The binder covered a largely helical patch on thiamine-phosphate synthase from Bacteria division TA06, where exposed hydrophobic side chains lay among aspartates and arginines. It was a 70-residue minibinder that met this surface mainly through its first two helices.

Target sequence: MKQRRSPDYSLYVITDRRLARGRPLEALVAQAIAGGATIVQLRDKESNDRILYEDARSLRKLTGERGIPLIINDRVDLALAVNADGVHLGQEDMPPDVARRLLGSGKILGLSTHSEDQARAAARASPDYIAIGPIYATTTKENALPPLGTEIIAGLRPELRVPIVAIGGIDKTNATLVGRAGADGIAVISAVMGADDVMAAASDLRAAFRQGKEEAR

Starting binder sequence: MSKKEDEEFWAYLRKWLKKQLRRRLKDAPEAGLILMKALIKQVGMDRERKIDPEIPKLYREVEKRVKELE

Here is the predicted structure of the unmutated complex.
């Protein structure tokens, strides 16, 4: 079967063009990587396909040069077109088994989940990771669900072997608690992409998460 | 893979491809062509028994439209 090393999900930075506030997206991602991002997702719900493809190509080159995986949100076609490292899918997107057949065993497949039941079901689809959230209150996504709290991570951790990435309302003030709960990584959008100093924000978040992981030993 | 699972995969993929192609051609035809070509290459045109006849027609229409943009 496939023989791929598991990616490092410690600081999973997700792009958002509105939060970039006119700053070049590639520059912000470069700063995030320099600050300690371990994996990057291109997420853009607003741009047309030309802009999105150009951004995906640009980020693919940048992330490839830095040895950082690039994940494309939703768009399996885009991921194939730029030879991204993987795709992240939500509950309303392409079914995981269809996506896996298109992507093959060598690409990263991540799945969003919003409850214990969804997390268990997602794990059975053999993804490379699951995301669980929102952990804390957030306004980054339209129609945000009620926050789950870190207890769901602690409850799922001993039950599931798949990496668990926490998402939703995570910033430097609470990332330590998420690490303490046993998450394998934190995914952030506004806390990094919306920061004035993206590199420093990434560094602070990674340090806070690592502290929590160390405390839980 | 069972015959039923394979048929369900292709049924979903055909519906999804047609939806994505039409959407992309409206938004940015040139970029949509690039994205569609990559996906069709991955699926493999040599799997004719699993490919909806409409998909080759959409592909040829896409190619024709690209030539008109030249």
């Amino acid at each position: 079967m496939k023989q791929r090393r598991s990616p490092d999900y410690s600081l999973y930075v997700i792009t958002d063009r509105r939060l970039a506030r006119g700053r070049p997206l590639e520059a912000l991602v470069a700063q995030a990587i320099a600050g300690g991002a371990t994996i990057v997702q291109l997420r853009d719900k607003e741009s047309n396909d030309r802009i999105l493809y150009e951004d995906a190509r640009s980020l693919r080159k940048l992330t490839g040069e830095r040895g950082i995986p690039l994940i494309i949100n939703d768009r399996v076609d885009l991921a194939l077109a730029v030879n991204a490292d993987g795709v992240h899918l939500g509950q309303e997107d392409m079914p995981p088994d269809v996506a896996r057949r298109l992507l093959g065993s060598g690409k990263i497949l991540g799945l969003s989940t919003h409850s214990e039941d969804q997390a268990r079901a997602a794990a059975r689809a053999s993804p490379d990771y699951i995301a669980i959230g929102p952990i804390y209150a957030t306004t980054t996504k339209e129609n945000a669900l009620p926050p789950l709290g870190t207890e769901i991570i602690a409850g799922l951790r001993p039950e599931l072997r798949v990496p668990i990435v926490a998402i939703g309302g995570i910033d430097k003030t609470n990332a330590t608690l998420v690490g303490r709960a046993g998450a394998d990584g934190i995914a952030v959008i506004s806390a990094v992409m919306g920061a004035d100093d993206v590199m420093a924000a990434a560094s602070d978040l990674r340090a806070a998460f690592r502290q929590g992981k160390e405390e839980a030993r | 893979m069972s015959k039923k699972e394979d048929e369900e995969f292709w049924a979903y993929l055909r519906k999804w491809l047609k939806k994505q192609l039409r959407r992309r051609l409206k938004d940015a035809p040139e970029a949509g062509l690039i994205l569609m070509k990559a996906l069709i290459k991955q699926v493999g045109m040599d799997r004719e028994r699993k490919i909806d006849p409409e998909i080759p027609k959409l592909y040829r229409e896409v190619e024709k439209r690209v030539k008109e943009l030249e």

All structures and binding changes described here came from computation, and none was measured in the lab.

At the start, the binder's first helix laid Phe9, Tyr12, Leu13 and Trp16 over the target's Met94, Pro95, Val98 and Leu102, and reached target Asp49 and Asp77 with Arg24. Its second helix ran across target Tyr53, Leu78, Leu80 and Ala81. Every substitution was made in the binder, on the best design so far.

Trial 1 evaluated Leu35Ile, and the result was a tighter predicted binder than the starting design. In the second helix, leucine had touched the target's Asp49, Asp77 and Leu78. Isoleucine kept these and added Tyr53 and Ala81, so its branching near the backbone probably suited the local shape. Ile35 was carried forward.

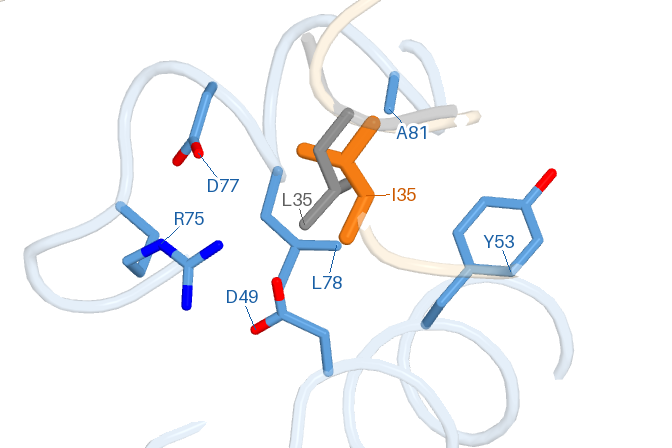
Leu35Ile beside target Asp49, Tyr53, Asp77, Leu78 and Ala81, with the old side chain gray, the new one orange and target residues blue. The close-ups each come from a single predicted structure, whose polar contacts are dashed; a bond that most other predictions lack is treated as absent in the text.

According to the prediction in trial 2, the Gln42Ile variant bound worse than the best design so far. Glutamine, further along the second helix, had rested against target Leu80 and hydrogen-bonded to the backbone of Leu102. Isoleucine retained the Leu80 contact but had no polar group to make that bond, which likely explained the loss.

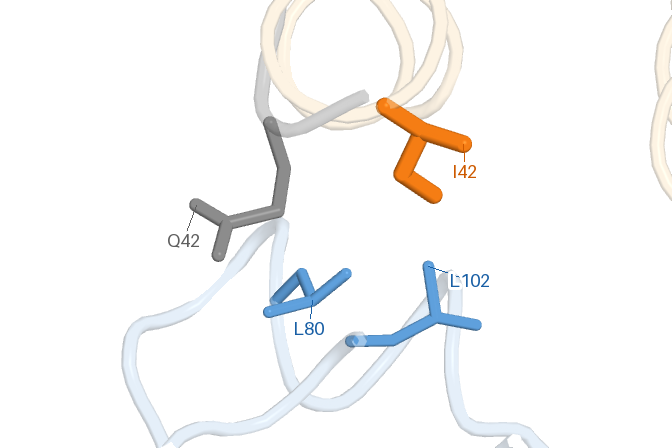
Gln42Ile with target Leu80 and Leu102.

When trial 3 introduced Gln42Met, the model showed looser binding. Methionine is flexible and close to glutamine in length, yet it too touched only target Leu80. Together, the two replacements suggested that the amide mattered more here than added hydrophobicity, and Gln42 stayed.

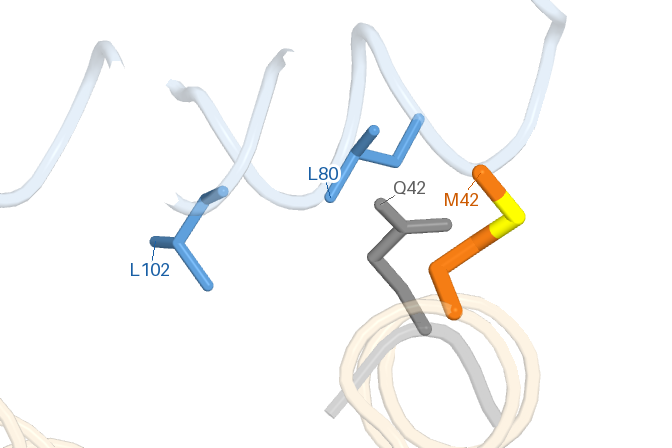
Gln42Met with target Leu80 and Leu102.

Trial 4 evaluated Tyr12Lys, and predicted binding was about as tight as in the best design so far. Tyrosine, in the first helix, had covered target Met94, Pro95 and Val98. Lysine gave up Met94 but formed a salt bridge with Asp97, while binder Leu13 and Ala28 gained contacts. These gains may have offset the missing ring, but with no net benefit Tyr12 remained.

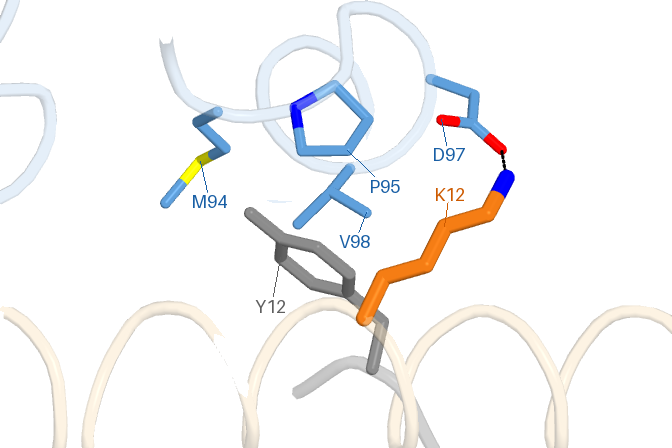
Tyr12Lys with target Met94, Pro95, Asp97 and Val98.

The Phe9Glu variant of trial 5 was predicted to bind worse. Phenylalanine, early in the first helix, had lain against target Val98 and Arg101. Glutamate still reached Val98 and formed a salt bridge with Arg101, but it also brought negative charge close to Asp97. That repulsion and the loss of the ring plausibly outweighed the new ion pair.

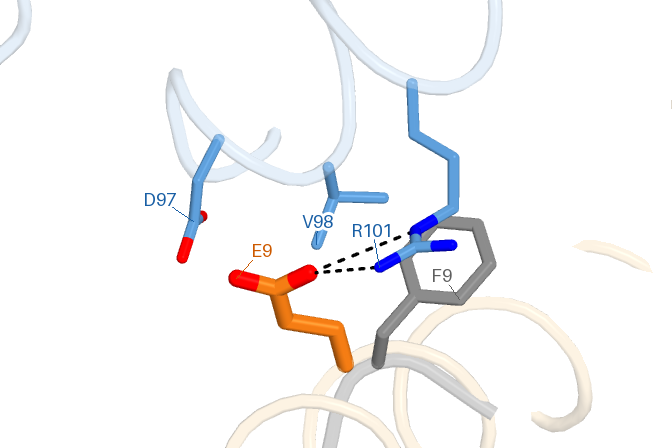
Phe9Glu with target Asp97, Val98 and Arg101.

With Phe9Trp in trial 6, computed binding loosened. Tryptophan met target Val98 and Arg101 just as phenylalanine had, so the contacts did not explain the decline. Aromatic character alone was evidently not enough.

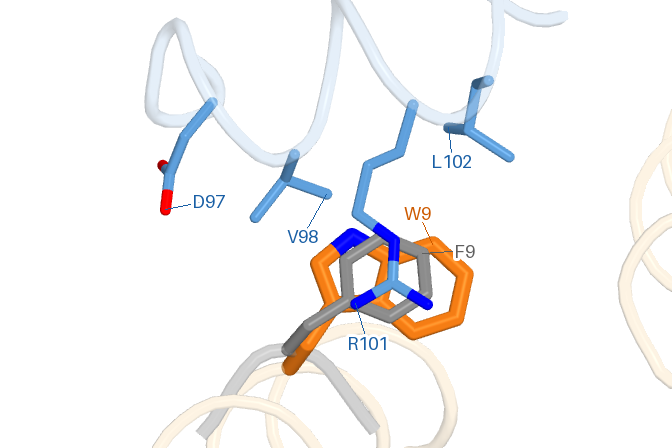
Phe9Trp with target Asp97, Val98, Arg101 and Leu102.

Trial 7 tested Phe9Leu and yielded a weaker predicted binder. Leucine touched target Asp97 and Val98 but lost Arg101, whose flat guanidinium group can pair well with an aromatic face. Since charged, larger and aliphatic replacements had all fallen short, the site seemed to prefer phenylalanine's particular size and shape.

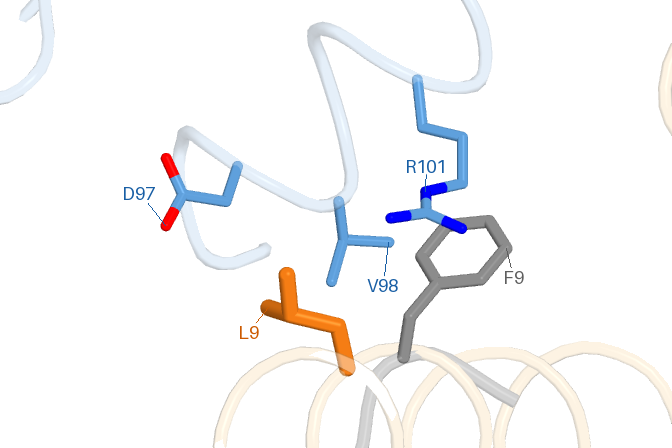
Phe9Leu with target Asp97, Val98 and Arg101.

Trial 8 combined Trp16Val, Arg24Tyr and Ile35Met, and by the prediction this variant bound about as well as the best design so far. Tryptophan had covered target Asp77 and Met94, whereas valine only grazed Met94. Tyr24 exchanged arginine's salt bridges for a hydrogen bond to Asp77, and Met35 lost isoleucine's contact with Tyr53. A level result can hide opposing effects, and this trial could not separate them. None of the substitutions was kept.

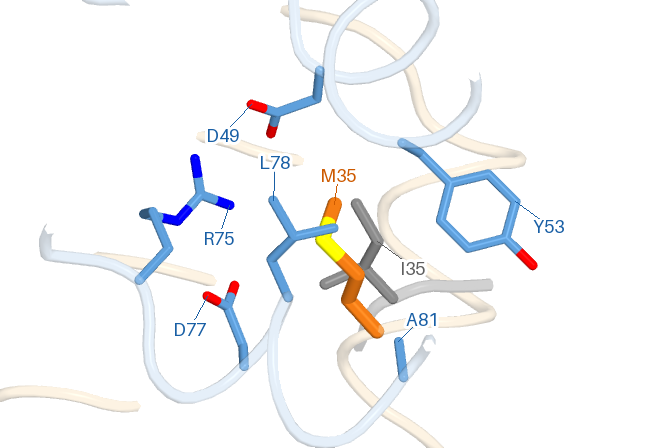
Ile35Met with target Asp49, Tyr53, Asp77, Leu78 and Ala81.

Introducing Tyr12His in trial 9 loosened the modelled binding. The smaller ring still met target Pro95 and Val98 but no longer reached Met94. Lysine had lost that contact too, but histidine made no salt bridge with Asp97 in return, which may be why it fared worse.

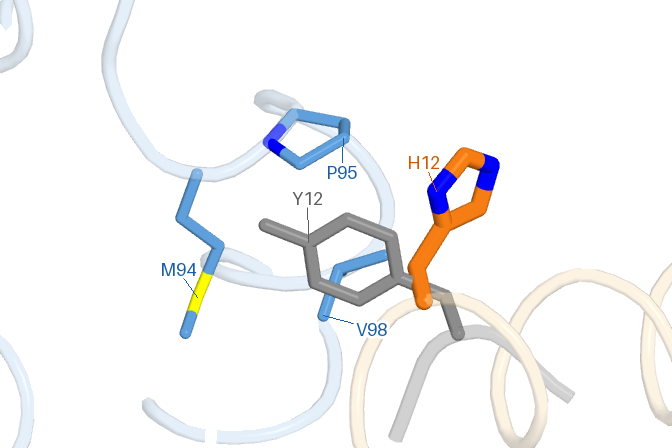
Tyr12His with target Met94, Pro95 and Val98.

Trial 10 evaluated Ile35Trp, and the outcome was a far looser predicted binder. The model could no longer place it reliably, so no new contacts could be read. Isoleucine had been surrounded by target Asp49, Tyr53, Asp77, Leu78 and Ala81, and a rigid indole was probably too bulky for that space.

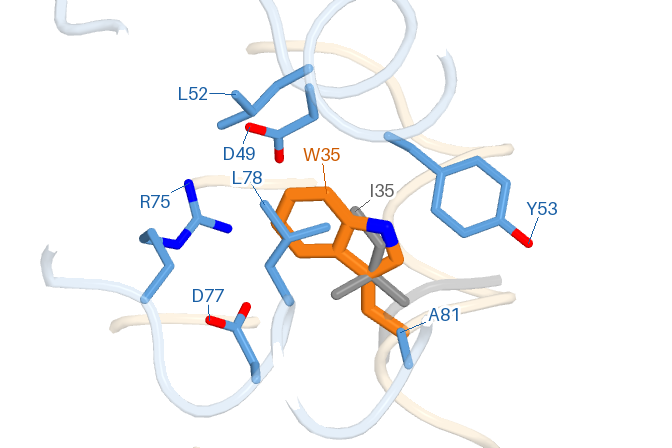
Ile35Trp with target Asp49, Tyr53, Asp77, Leu78 and Ala81.

According to the prediction in trial 11, the Pro29Leu variant bound far worse, and its position on the target became uncertain. Pro29 had made no lasting contact with the target, so lost contacts offered no explanation. It sat at the start of the second helix, where proline's restricted backbone may have helped set the turn between the helices.

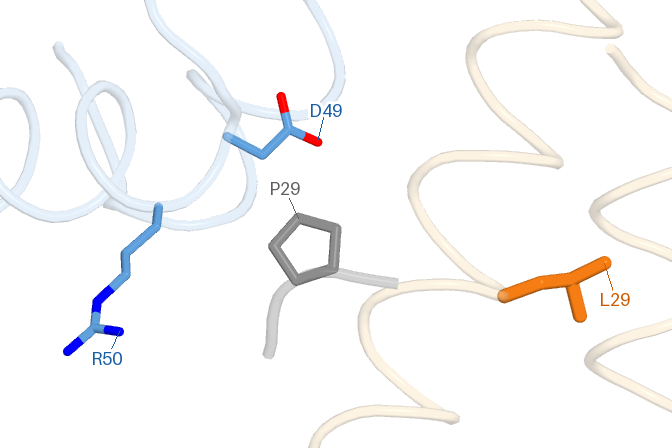
Pro29Leu near target Asp49 and Arg50, with the variant laid onto the earlier design's pose.

When trial 12 introduced Arg24Tyr alone, predicted binding became far tighter. Arginine, late in the first helix, had formed salt bridges with target Asp49 and Asp77, but it also lay near the positive Arg75. Tyrosine hydrogen-bonded to Asp77 without that repulsion. Around it, binder Arg23 took over the salt bridge to Asp49, and binder Asp27 met Asn48 and hydrogen-bonded to the backbone of Asp49, although Ile35 lost touch with Asp49.

The gain probably reflected both the neutral ring and this rearrangement. It also implied that Trp16Val and Ile35Met, singly or together, had cancelled the benefit in trial 8. Tyr24 was carried forward.

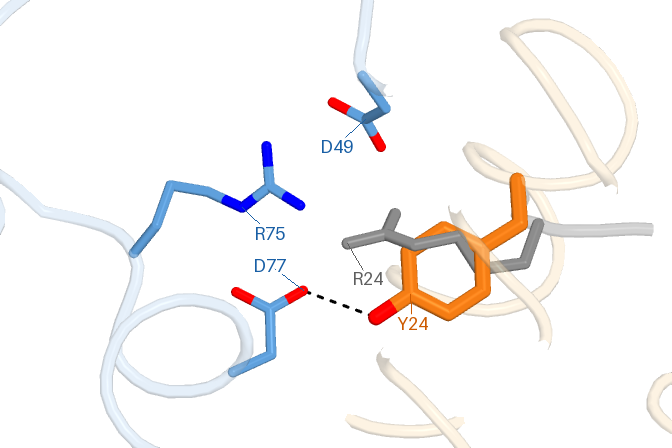
Arg24Tyr with target Asp49, Arg75 and Asp77.

Trial 13 examined Met36Leu, and the model gave a looser binder than the best design so far. Neither side chain at this second-helix position held any steady contact with the target. However, binder Arg23 lost its salt bridge to target Asp49 and settled against Arg75, hinting at an indirect effect through the binder's own packing.

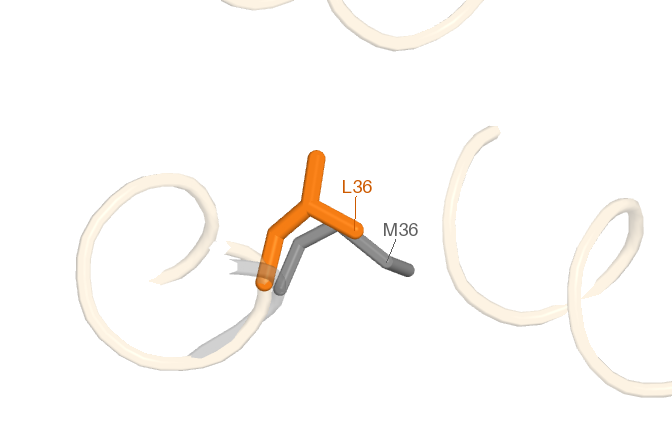
Met36Leu, with no target residue close enough to be drawn.

In trial 14, the variant carrying Tyr12Leu, Arg23Thr and Asp27Glu was predicted to bind far worse, and no dependable arrangement of the complex emerged. The substitutions removed the ring over target Met94, Pro95 and Val98, took away the charge paired with Asp49 and Asp77, and lengthened a residue fitted against Asn48 and Asp49. Any of these could have contributed.

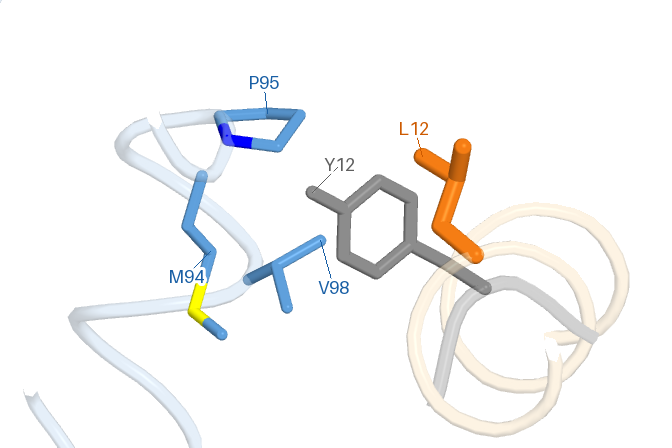
Tyr12Leu with target Met94, Pro95 and Val98.

Introducing Ile35Leu, Met45Trp and Glu63Ile together in trial 15 tightened the computed binding. The restored leucine touched target Asp77 and Leu80, where isoleucine had touched Asp77, Leu78 and Ala81. Positions 45 and 63, in the third and fourth helices, had no consistent target contact before or after. Elsewhere, binder Tyr24 gained a hydrogen bond to Arg75 and a contact with Asp49, and binder Gln20 reached Asp77, while Asp27 lost its hold on Asn48 and the Asp49 backbone.

No single substitution could be credited, and all three were carried forward. Set beside trial 1, the result suggested that the choice between leucine and isoleucine depended on the rest of the binder.

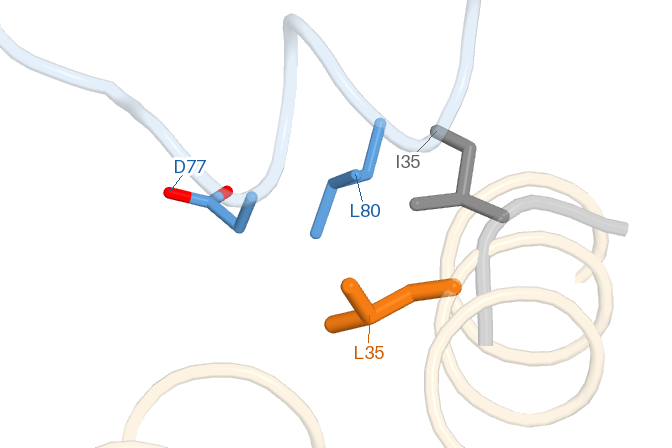
Ile35Leu with target Asp77 and Leu80, with the old binder laid onto the new pose.

Trial 16 evaluated Phe9Asp, Tyr12Ser and Gln42Tyr, giving a far looser predicted binder that the model could not position with confidence. Both rings over target Val98 were gone, as was the glutamine amide, which by then hydrogen-bonded to the backbone of Arg101. The decline agreed with earlier trials at these positions, but it could not be apportioned among them.

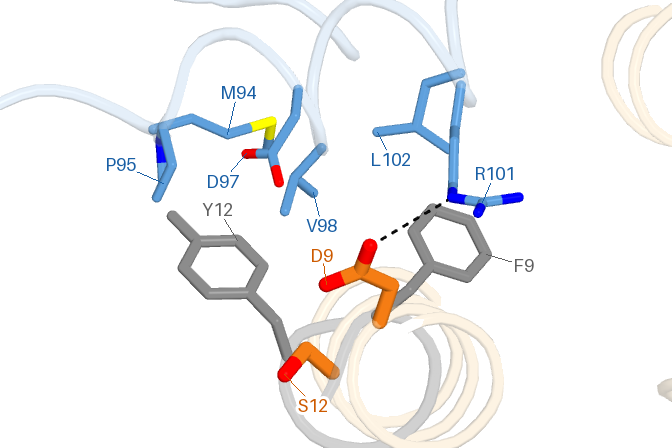
Phe9Asp and Tyr12Ser with target Met94, Pro95, Asp97, Val98, Arg101 and Leu102.

The prediction in trial 17 had the Tyr24Thr variant binding worse than the best design so far. Tyrosine had lain against target Asp49 and Asp77 and hydrogen-bonded to Arg75 and Asp77, while threonine kept no regular contact. A neutral hydroxyl was apparently insufficient without the ring that carried it to the target.

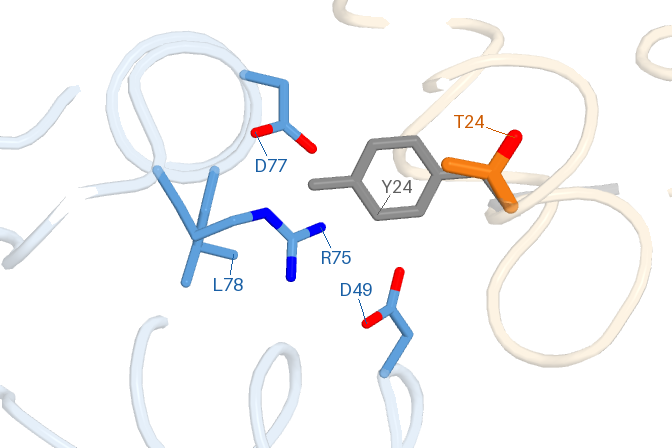
Tyr24Thr with target Asp49, Arg75, Asp77 and Leu78.

With Asp6Glu, Tyr24Trp and Leu35Lys in trial 18, modelled binding became far looser. Glu6, in the first helix, preserved the salt bridge with target Arg101. Trp24 still hydrogen-bonded to Asp77 and reached Ala81, but lost Arg75 and Asp49. Lys35 left Asp77 and Leu80 for Ala81, bringing a charge to a hydrophobic spot without forming a salt bridge. The latter two changes looked the likelier causes, though neither was isolated.

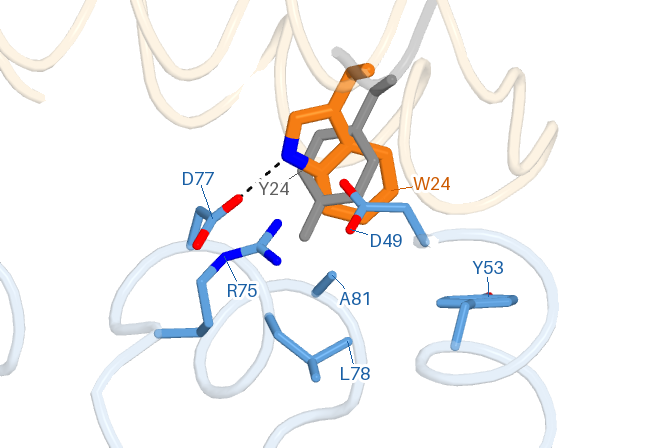
Tyr24Trp with target Asp49, Tyr53, Arg75, Asp77 and Ala81.

The best design overall came from trial 15. It differed from the start by Arg24Tyr, Met45Trp and Glu63Ile, and was predicted to bind far better, with a confidently modelled interface.

Final binder sequence: MSKKEDEEFWAYLRKWLKKQLRRYLKDAPEAGLILMKALIKQVGWDRERKIDPEIPKLYREVIKRVKELE

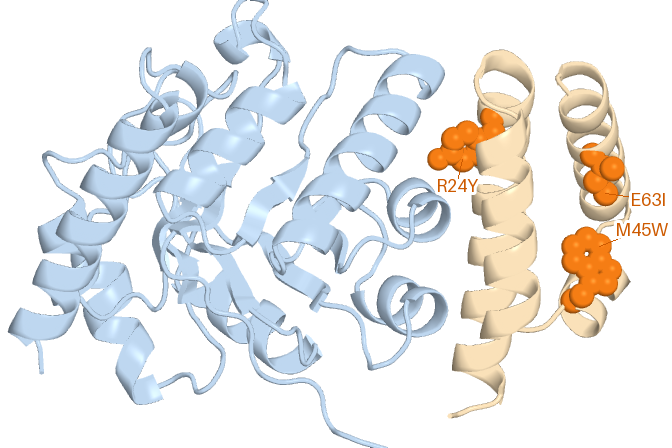
The whole final complex, with the target pale blue, the binder pale orange and side chains that differ from the start as orange spheres.

At the target's charged cluster of Asp49, Arg75 and Asp77, the predictions favored tyrosine at binder position 24, long enough to reach and able to both donate and accept hydrogen bonds, with Arg23 beside it pairing with Asp49. Over the target's Met94, Pro95, Val98 and Leu102, they favored the aromatic set of Phe9, Tyr12 and Trp16, although Trp16 was never varied alone and lysine was tolerated at position 12. In the second helix, they favored leucine or isoleucine at position 35 and a glutamine at position 42 that could hydrogen-bond to the target's backbone.

The predictions disfavored a bulky ring at position 35, a short side chain at 24, hydrophobic replacements at 42 and every tested departure from Phe9. They also favored keeping Pro29 and Met36, which made no steady contact with the target but may have supported the residues that did.